# Edits to a minibinder against a response regulator

The starting design was a 66-residue helical minibinder set against a response regulator transcription factor from the Terrabacteria group. The target sequence may cover only one domain of that protein. Every structure and binding effect described here was computed, not measured.

Target sequence: MSQILIIEDEPRIAAFLEKGLRKHGYETAIATDGAEALKMVQQESFDLLLLDLGLPVKDGWTVLKELKQTQQNVPNVIILTARADDSDRFNSVQLGAKDYITKPFRLNELISRVQSILAGQ

Starting design: NRRRNRRNGRSEEDEDELEDEIFALFEIIYKLRRIERRKSGADAEILRRLIDRLFRIMERLLDEID

The two are predicted to dock like this:
């Protein structure tokens, strides 16, 4: 069973994502800021991170950079963000993210992209 | 020529409608969050409770999808 870390500071969005993912057979955990996310990735094995760029304290770009610096095997990452920008999408690819999705998004589209990334392993 | 294959008896067209409704709620929630951020006190609290209720409706609709 694939394990997904939801990195989202808005608890209602995190709960929505968790419910949708669990309905499709995934295990989920939630980190509410970047420091918690980095700690959890050190302590547990995750197949995929859903990473919000607009995190407080330590933003999503910083989280992604630190993962590359500290992890030998970086999990797959989908970036979720409230703002679509071509430069942000390009920067996400340069930092190794597998996908970049804007909020609001269709849940079935998110699930399809998750399935595609994890099947491609 | 399209097969209707539903475990719970719901057609593919009905599930597309549920997903459209969920997405519409998600859009509304994000618009209300923008308004909430510009408010304070009782107004912000009312909006936060409305947003919470909309999330609960989305959760129920999500439960109806196979």

The binder met the target with its second and third helices. On helix 2, Ile22, Phe23, Phe26 and Tyr30 covered a largely nonpolar patch formed by the target's helical Ile13 and Phe16 and its loop from Lys103 to Arg106. From helix 3, Phe55 and Met58 joined them at the target's Phe16, while Leu62 reached the target's Lys19, Lys23 and Leu107. Salt bridges linked the binder's Asp20, Arg33, Asp52 and Asp63 to the target's Arg106, Glu10, Arg12 and Lys19, respectively.

Each variant was made from the current lead, the best design up to that point, and compared with it.

## E27Q

Glu27, on binder helix 2, rested against the target's Pro104 and was changed to glutamine. The variant outperformed the starting design in silico and became the current lead. Gln27 kept the same contact. A neutral amide may be easier to bury partly against a proline ring than a carboxylate, which holds water more tightly.

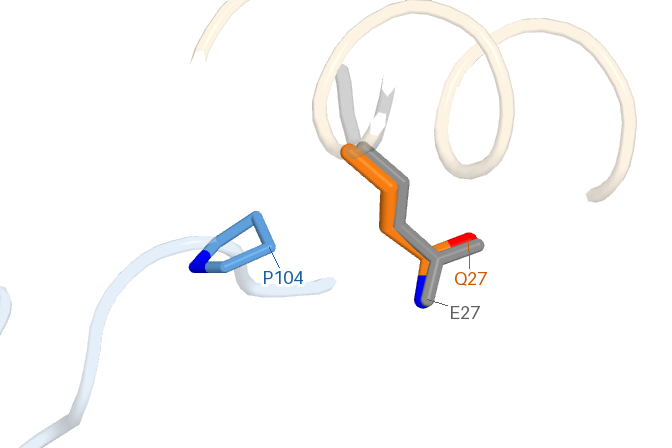
E27Q beside the target's Pro104, with the old side chain in gray, the new one in orange and the target in blue. Dashes in these pictures mark polar contacts in a single prediction; the discussion ignores those that don't recur across predictions.

## E19Y

Tyrosine replaced Glu19, a helix 2 residue that touched the target's Asn108. The edit was predicted to be strongly deleterious and was dropped. The variant could not be placed reliably on the target, so there were no contacts to explain the result.

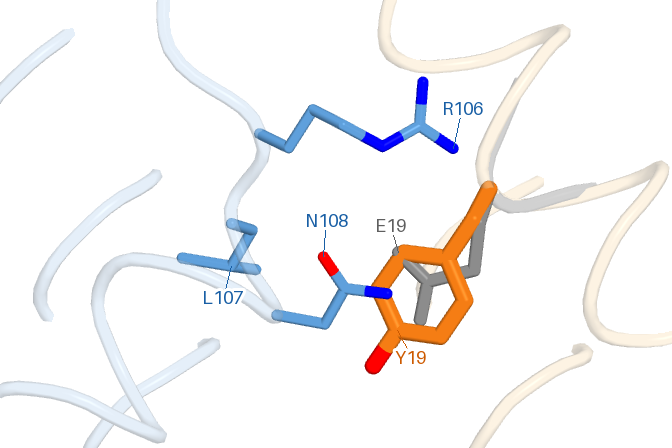
E19Y laid onto the earlier design's pose, near the target's Arg106, Leu107 and Asn108.

## F55L

On helix 3, Phe55 lay against the target's Arg12 and Ile13 and was exchanged for leucine. This variant scored below the current lead. Leu55 kept both partners and also reached the target's Glu10, and the binder's Tyr30 picked up target Ala82. However, binder Glu19 lost target Asn108, and binder Leu62 lost target Lys23 and Leu107. A smaller, branched side chain may have seated the helices less well than the flat ring did.

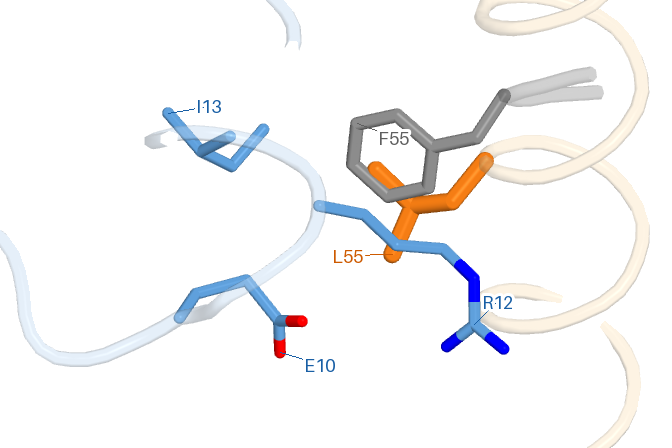
F55L with the target's Glu10, Arg12 and Ile13.

## Q27W

Gln27, the binder residue beside the target's Pro104, was changed to tryptophan. The variant underperformed the current lead by a wide margin in silico. Trp27 still touched the proline, but the binder's Tyr30, a helical turn away, lost the target's Ile13. The bulky indole may have crowded the target loop and disturbed the neighboring fit.

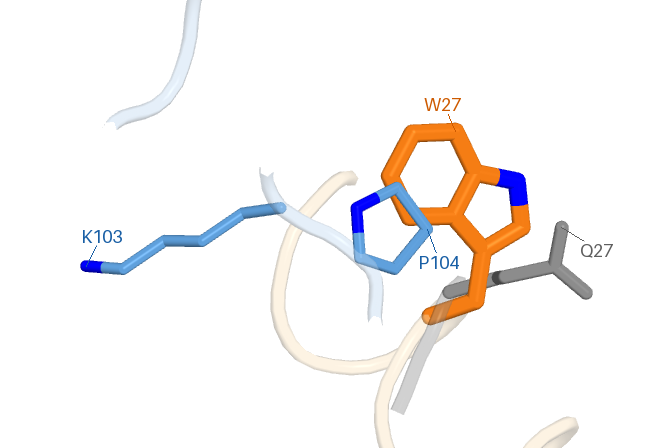
Q27W next to the target's Lys103 and Pro104.

## F23Y

The binder's Phe23 lay along Pro104, Phe105 and Arg106 of the target loop, and tyrosine added a hydroxyl to its ring. The edit was predicted to stabilize the complex, making E27Q+F23Y the current lead. Tyr23 touched the same residues and showed no new hydrogen bond, so the contacts alone did not explain the gain. A ring with a polar tip may suit a site where nonpolar surface meets loop backbone and an arginine.

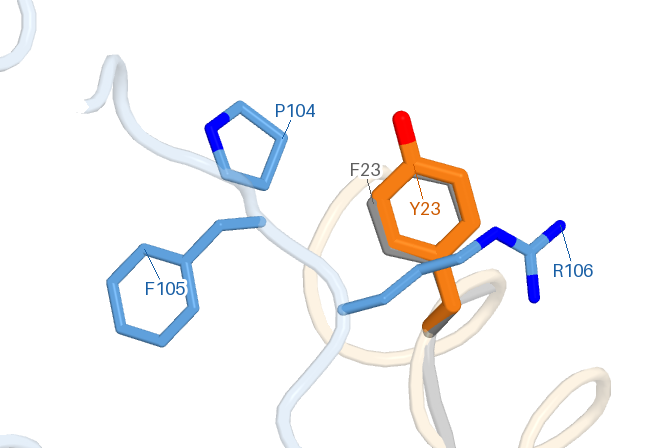
F23Y along the target's Pro104, Phe105 and Arg106.

## Y23A

The new Tyr23, which spanned target residues Pro104 to Arg106, was cut back to alanine. This variant scored far below the current lead. Ala23 made no lasting contact with the target. A methyl group was probably too short to reach the loop, leaving bare the surface that either ring had covered.

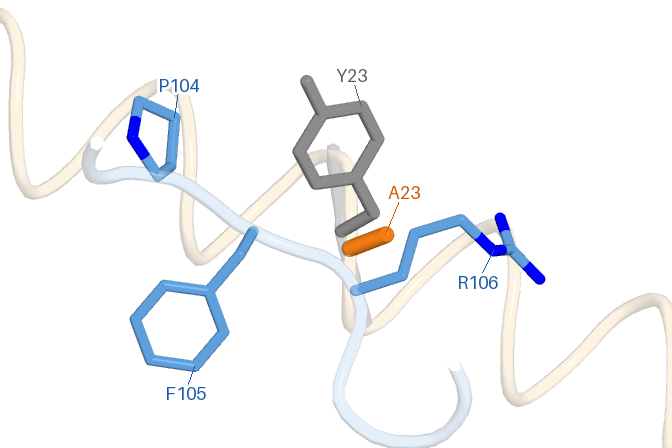
Y23A with the target's Pro104, Phe105 and Arg106.

## D52E

Asp52 on helix 3, salt-bridged to the target's Arg12, was lengthened to glutamate. The edit was predicted to be deleterious and was not kept. Glu52 preserved the bridge and also leaned against the arginine, while binder Glu19 gained a hydrogen bond to target Asn108. These added contacts did not account for the outcome, although a longer, more flexible side chain may cost more to hold in place.

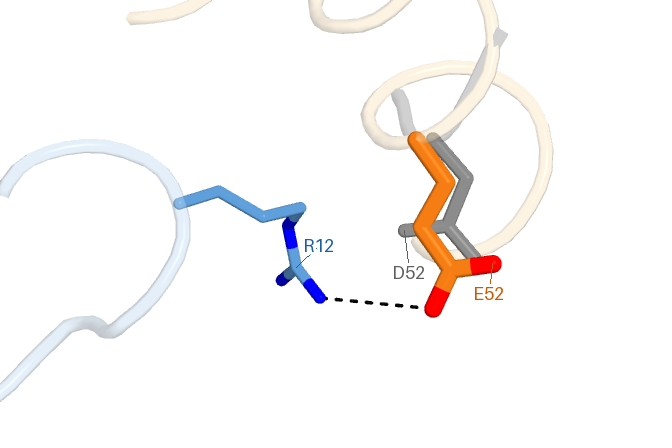
D52E opposite the target's Arg12.

## F55S

Serine took the place of the binder's Phe55, whose ring met the target's Arg12 and Ile13. In silico, the variant underperformed the current lead. Ser55 touched only Arg12. Elsewhere, binder Glu59 met target Lys19, and binder Arg33 reached target Ile13 while coming near the like-charged target Lys103. The likeliest cost was the loss of the ring's broad nonpolar surface.

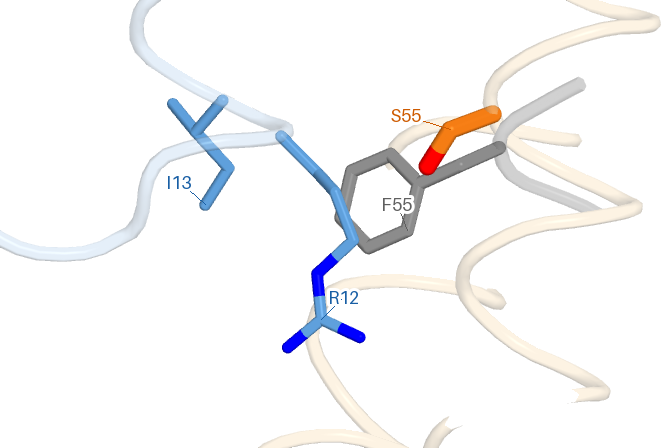
F55S beside the target's Arg12 and Ile13.

## F26D

Phe26 on helix 2 sat among the target's Ile13, Phe16, Pro104 and Phe105 and was changed to aspartate. The edit was predicted to destabilize the complex severely, and no dependable binding arrangement emerged. It probably did double damage, removing a ring from the center of the hydrophobic patch and putting a charge where water could hardly reach it.

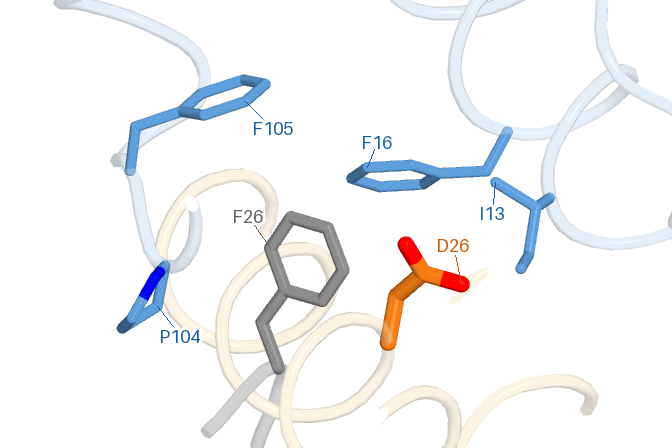
F26D with the target's Ile13, Phe16, Pro104 and Phe105.

## D63V

Near the end of helix 3, Asp63 formed a salt bridge with the target's Lys19. With valine there, the design scored below the current lead. Val63 found no consistent partner, and the binder's Ile65 took over from its Leu62 against the target's Lys23. Losing the charge pair was the likely reason, since valine offers nothing to a lysine's charged tip.

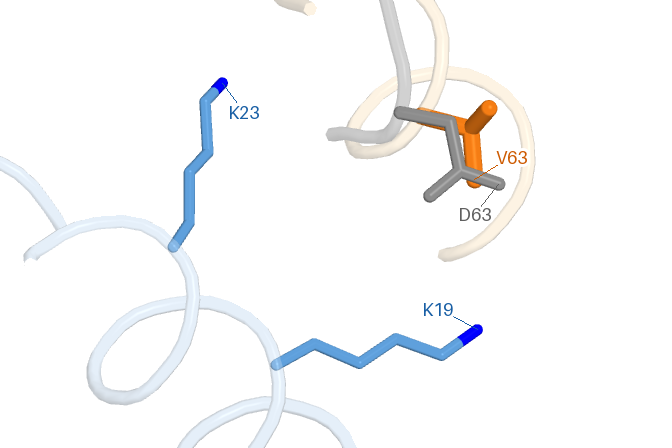
D63V near the target's Lys19 and Lys23.

## F55D

The binder's Phe55, in contact with the target's Arg12 and Ile13, was next changed to aspartate. This was predicted to be highly deleterious, and the binder's position on the target became uncertain. An acid could in principle pair with Arg12, but the cost of losing the ring and setting a charge beside Ile13 appeared to dominate.

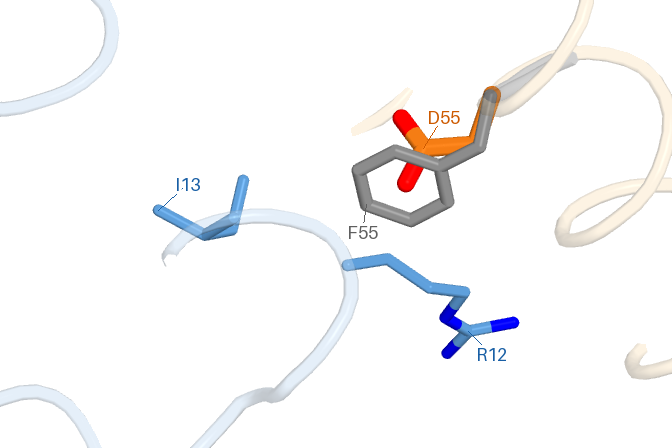
F55D laid onto the earlier design's pose, with the target's Arg12 and Ile13.

## F55L on E27Q+F23Y

Leucine again replaced Phe55 opposite the target's Arg12 and Ile13, this time in a binder carrying Tyr23. The variant underperformed the current lead in silico. Leu55 touched the target's Glu10, Arg12 and Ile13, as before. The binder's Arg56 now pressed against the like-charged target Arg12, and the target's Lys23 lost both its contact with binder Leu62 and its backbone hydrogen bond with binder Ile65. In both backgrounds, leucine seemed to loosen the far end of helix 3.

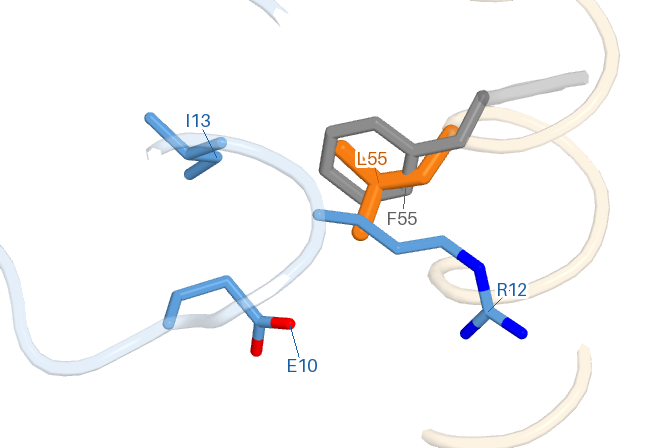
F55L among the target's Glu10, Arg12 and Ile13.

## F55Y

Tyrosine was then substituted for Phe55, the binder's ring against target Arg12 and Ile13. The edit was predicted to be neutral and was not carried forward. Tyr55 held both contacts. Binder Asp63 added contact with target Lys19, while binder Arg33 lost its salt bridge to target Glu10. Taken with the leucine, serine and aspartate variants, this suggested that the aromatic ring mattered and a hydroxyl was merely tolerated.

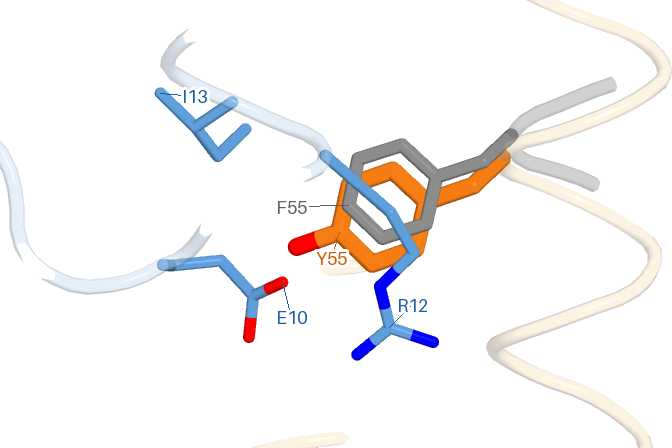
F55Y with the target's Glu10, Arg12 and Ile13.

## Y23H

Histidine replaced the binder's Tyr23, which covered the target's Pro104, Phe105 and Arg106. The edit was predicted to destabilize the complex. His23 stayed against Phe105 and Arg106 and formed a hydrogen bond to the Phe105 backbone, but it no longer reached Pro104. The new bond apparently did not make up for a smaller, more polar ring.

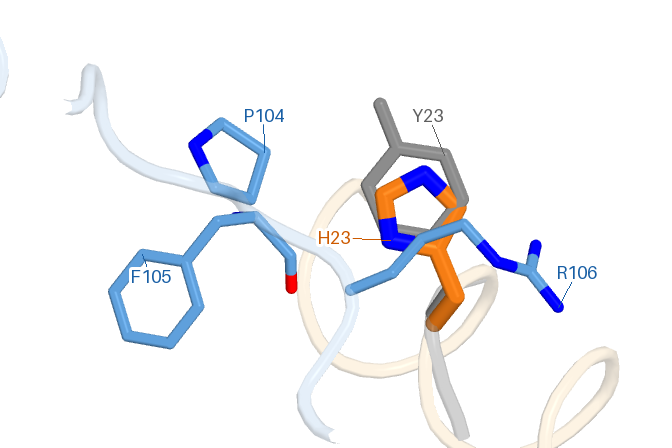
Y23H beside the target's Pro104, Phe105 and Arg106.

## R33L

Arg33 on helix 2 lay against the target's Glu10 and formed a salt bridge with it. It was changed to leucine. The variant scored above the current lead, and E27Q+F23Y+R33L was carried forward.

Leu33 touched both Glu10 and Ile13 of the target. The binder's Glu36 gained a salt bridge to target Arg12, though it also approached the like-charged Glu10. Binder Phe55 met target Phe16 as binder Leu62 left it, and binder Tyr23 lost target Pro104. Leucine probably extended the nonpolar cover over Ile13, and it removed a positive charge from the neighborhood of the target's Arg12 and Lys103. The original salt bridge may thus have been worth less than it looked.

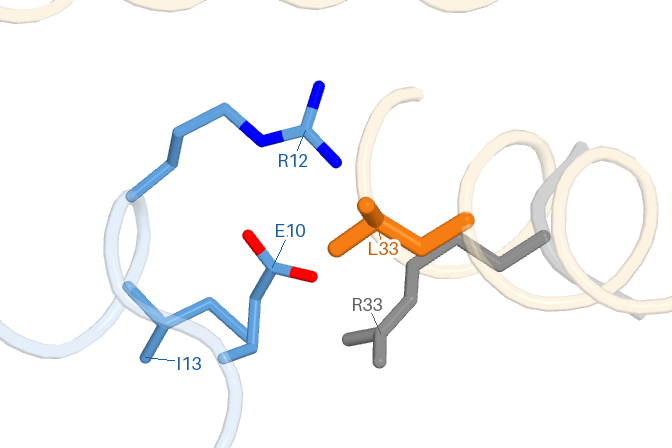
R33L with the target's Glu10, Arg12 and Ile13.

## E19Y on E27Q+F23Y+R33L

The binder's Glu19, still touching the target's Asn108, was again changed to tyrosine. The variant scored about level with the current lead and was not kept. Tyr19 contacted the target's Leu107 as well as Asn108. The same edit had been strongly deleterious in silico before F23Y and R33L were added. A better-anchored interface may have absorbed it, though the contacts did not settle why the results differed.

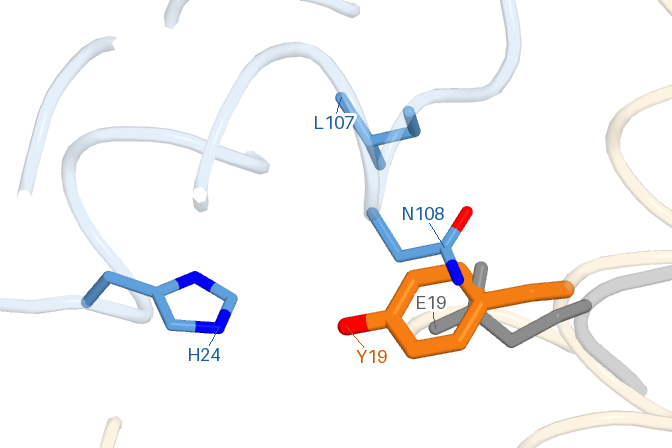
E19Y near the target's His24, Leu107 and Asn108.

## E59L

Glu59 on helix 3 lay alongside the target's Lys19 and was swapped for leucine. The predicted effect was neutral, so glutamate stayed. Leu59 touched the target's Phe16 and Lys19. Binder Ile51 and Leu62 gained contact with target Arg12 and Phe16, respectively, while binder Phe55 lost target Ile13. The extra nonpolar contact may have been offset by that loss and by the removal of an acid near a lysine.

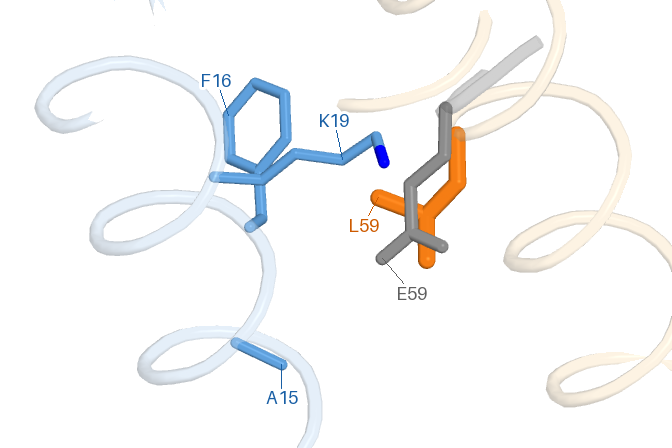
E59L with the target's Ala15, Phe16 and Lys19.

## D66N

Asp66, the binder's last residue, sat in a loop without any persistent target contact and was changed to asparagine. The variant performed on a par with the current lead in silico and was not adopted. Asn66 likewise stayed clear of the target, which probably explained why the charge mattered little.

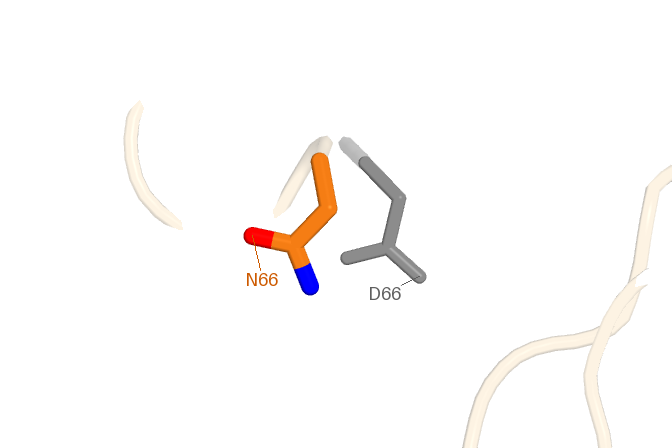
D66N, with no target residue close enough to be drawn.

## E27Q+F23Y+R33L

The best design overall carried E27Q+F23Y+R33L, all on helix 2. It far outperformed the starting design in silico, and its interface was predicted with confidence.

Final design: NRRRNRRNGRSEEDEDELEDEIYALFQIIYKLLRIERRKSGADAEILRRLIDRLFRIMERLLDEID

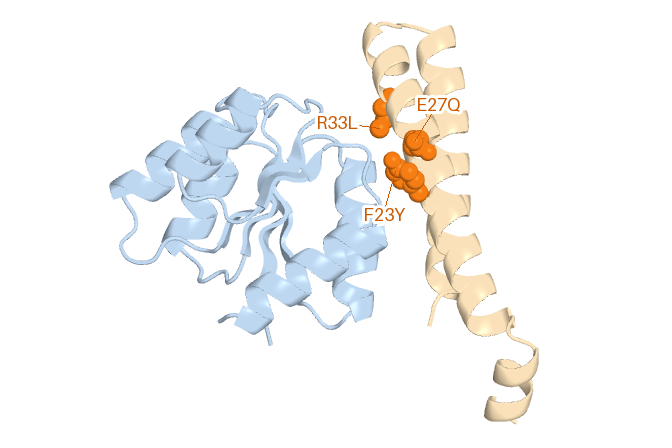
The whole final complex, with the target in pale blue, the binder in pale orange and the side chains that differ from the start as orange spheres.

The predictions favored an aromatic core over the target's Ile13, Phe16, Pro104 and Phe105. The binder's Phe26 sat at its center, with Tyr23 along the target loop and phenylalanine or tyrosine at position 55 against target Arg12 and Ile13. The binder's Ile22, Tyr30, Met58 and Leu62 completed this surface but were never varied. Beside the core, uncharged side chains of moderate size did best: glutamine at 27 against target Pro104, and leucine at 33 against target Glu10 and Ile13.

Around the rim, the predictions favored acids facing the target's basic residues, with Asp52 at Arg12 and Asp63 at Lys19. The binder's Asp20 and Glu36 made similar pairs but were not tested. Binder positions 59 and 66 tolerated the edits tried, whereas position 19 accepted tyrosine only in the later background.

The edits to avoid, by these predictions, were aspartate at binder position 26 or 55, smaller side chains at 23 or 55, tryptophan at 27, a longer acid at 52 and valine in place of the acid at 63.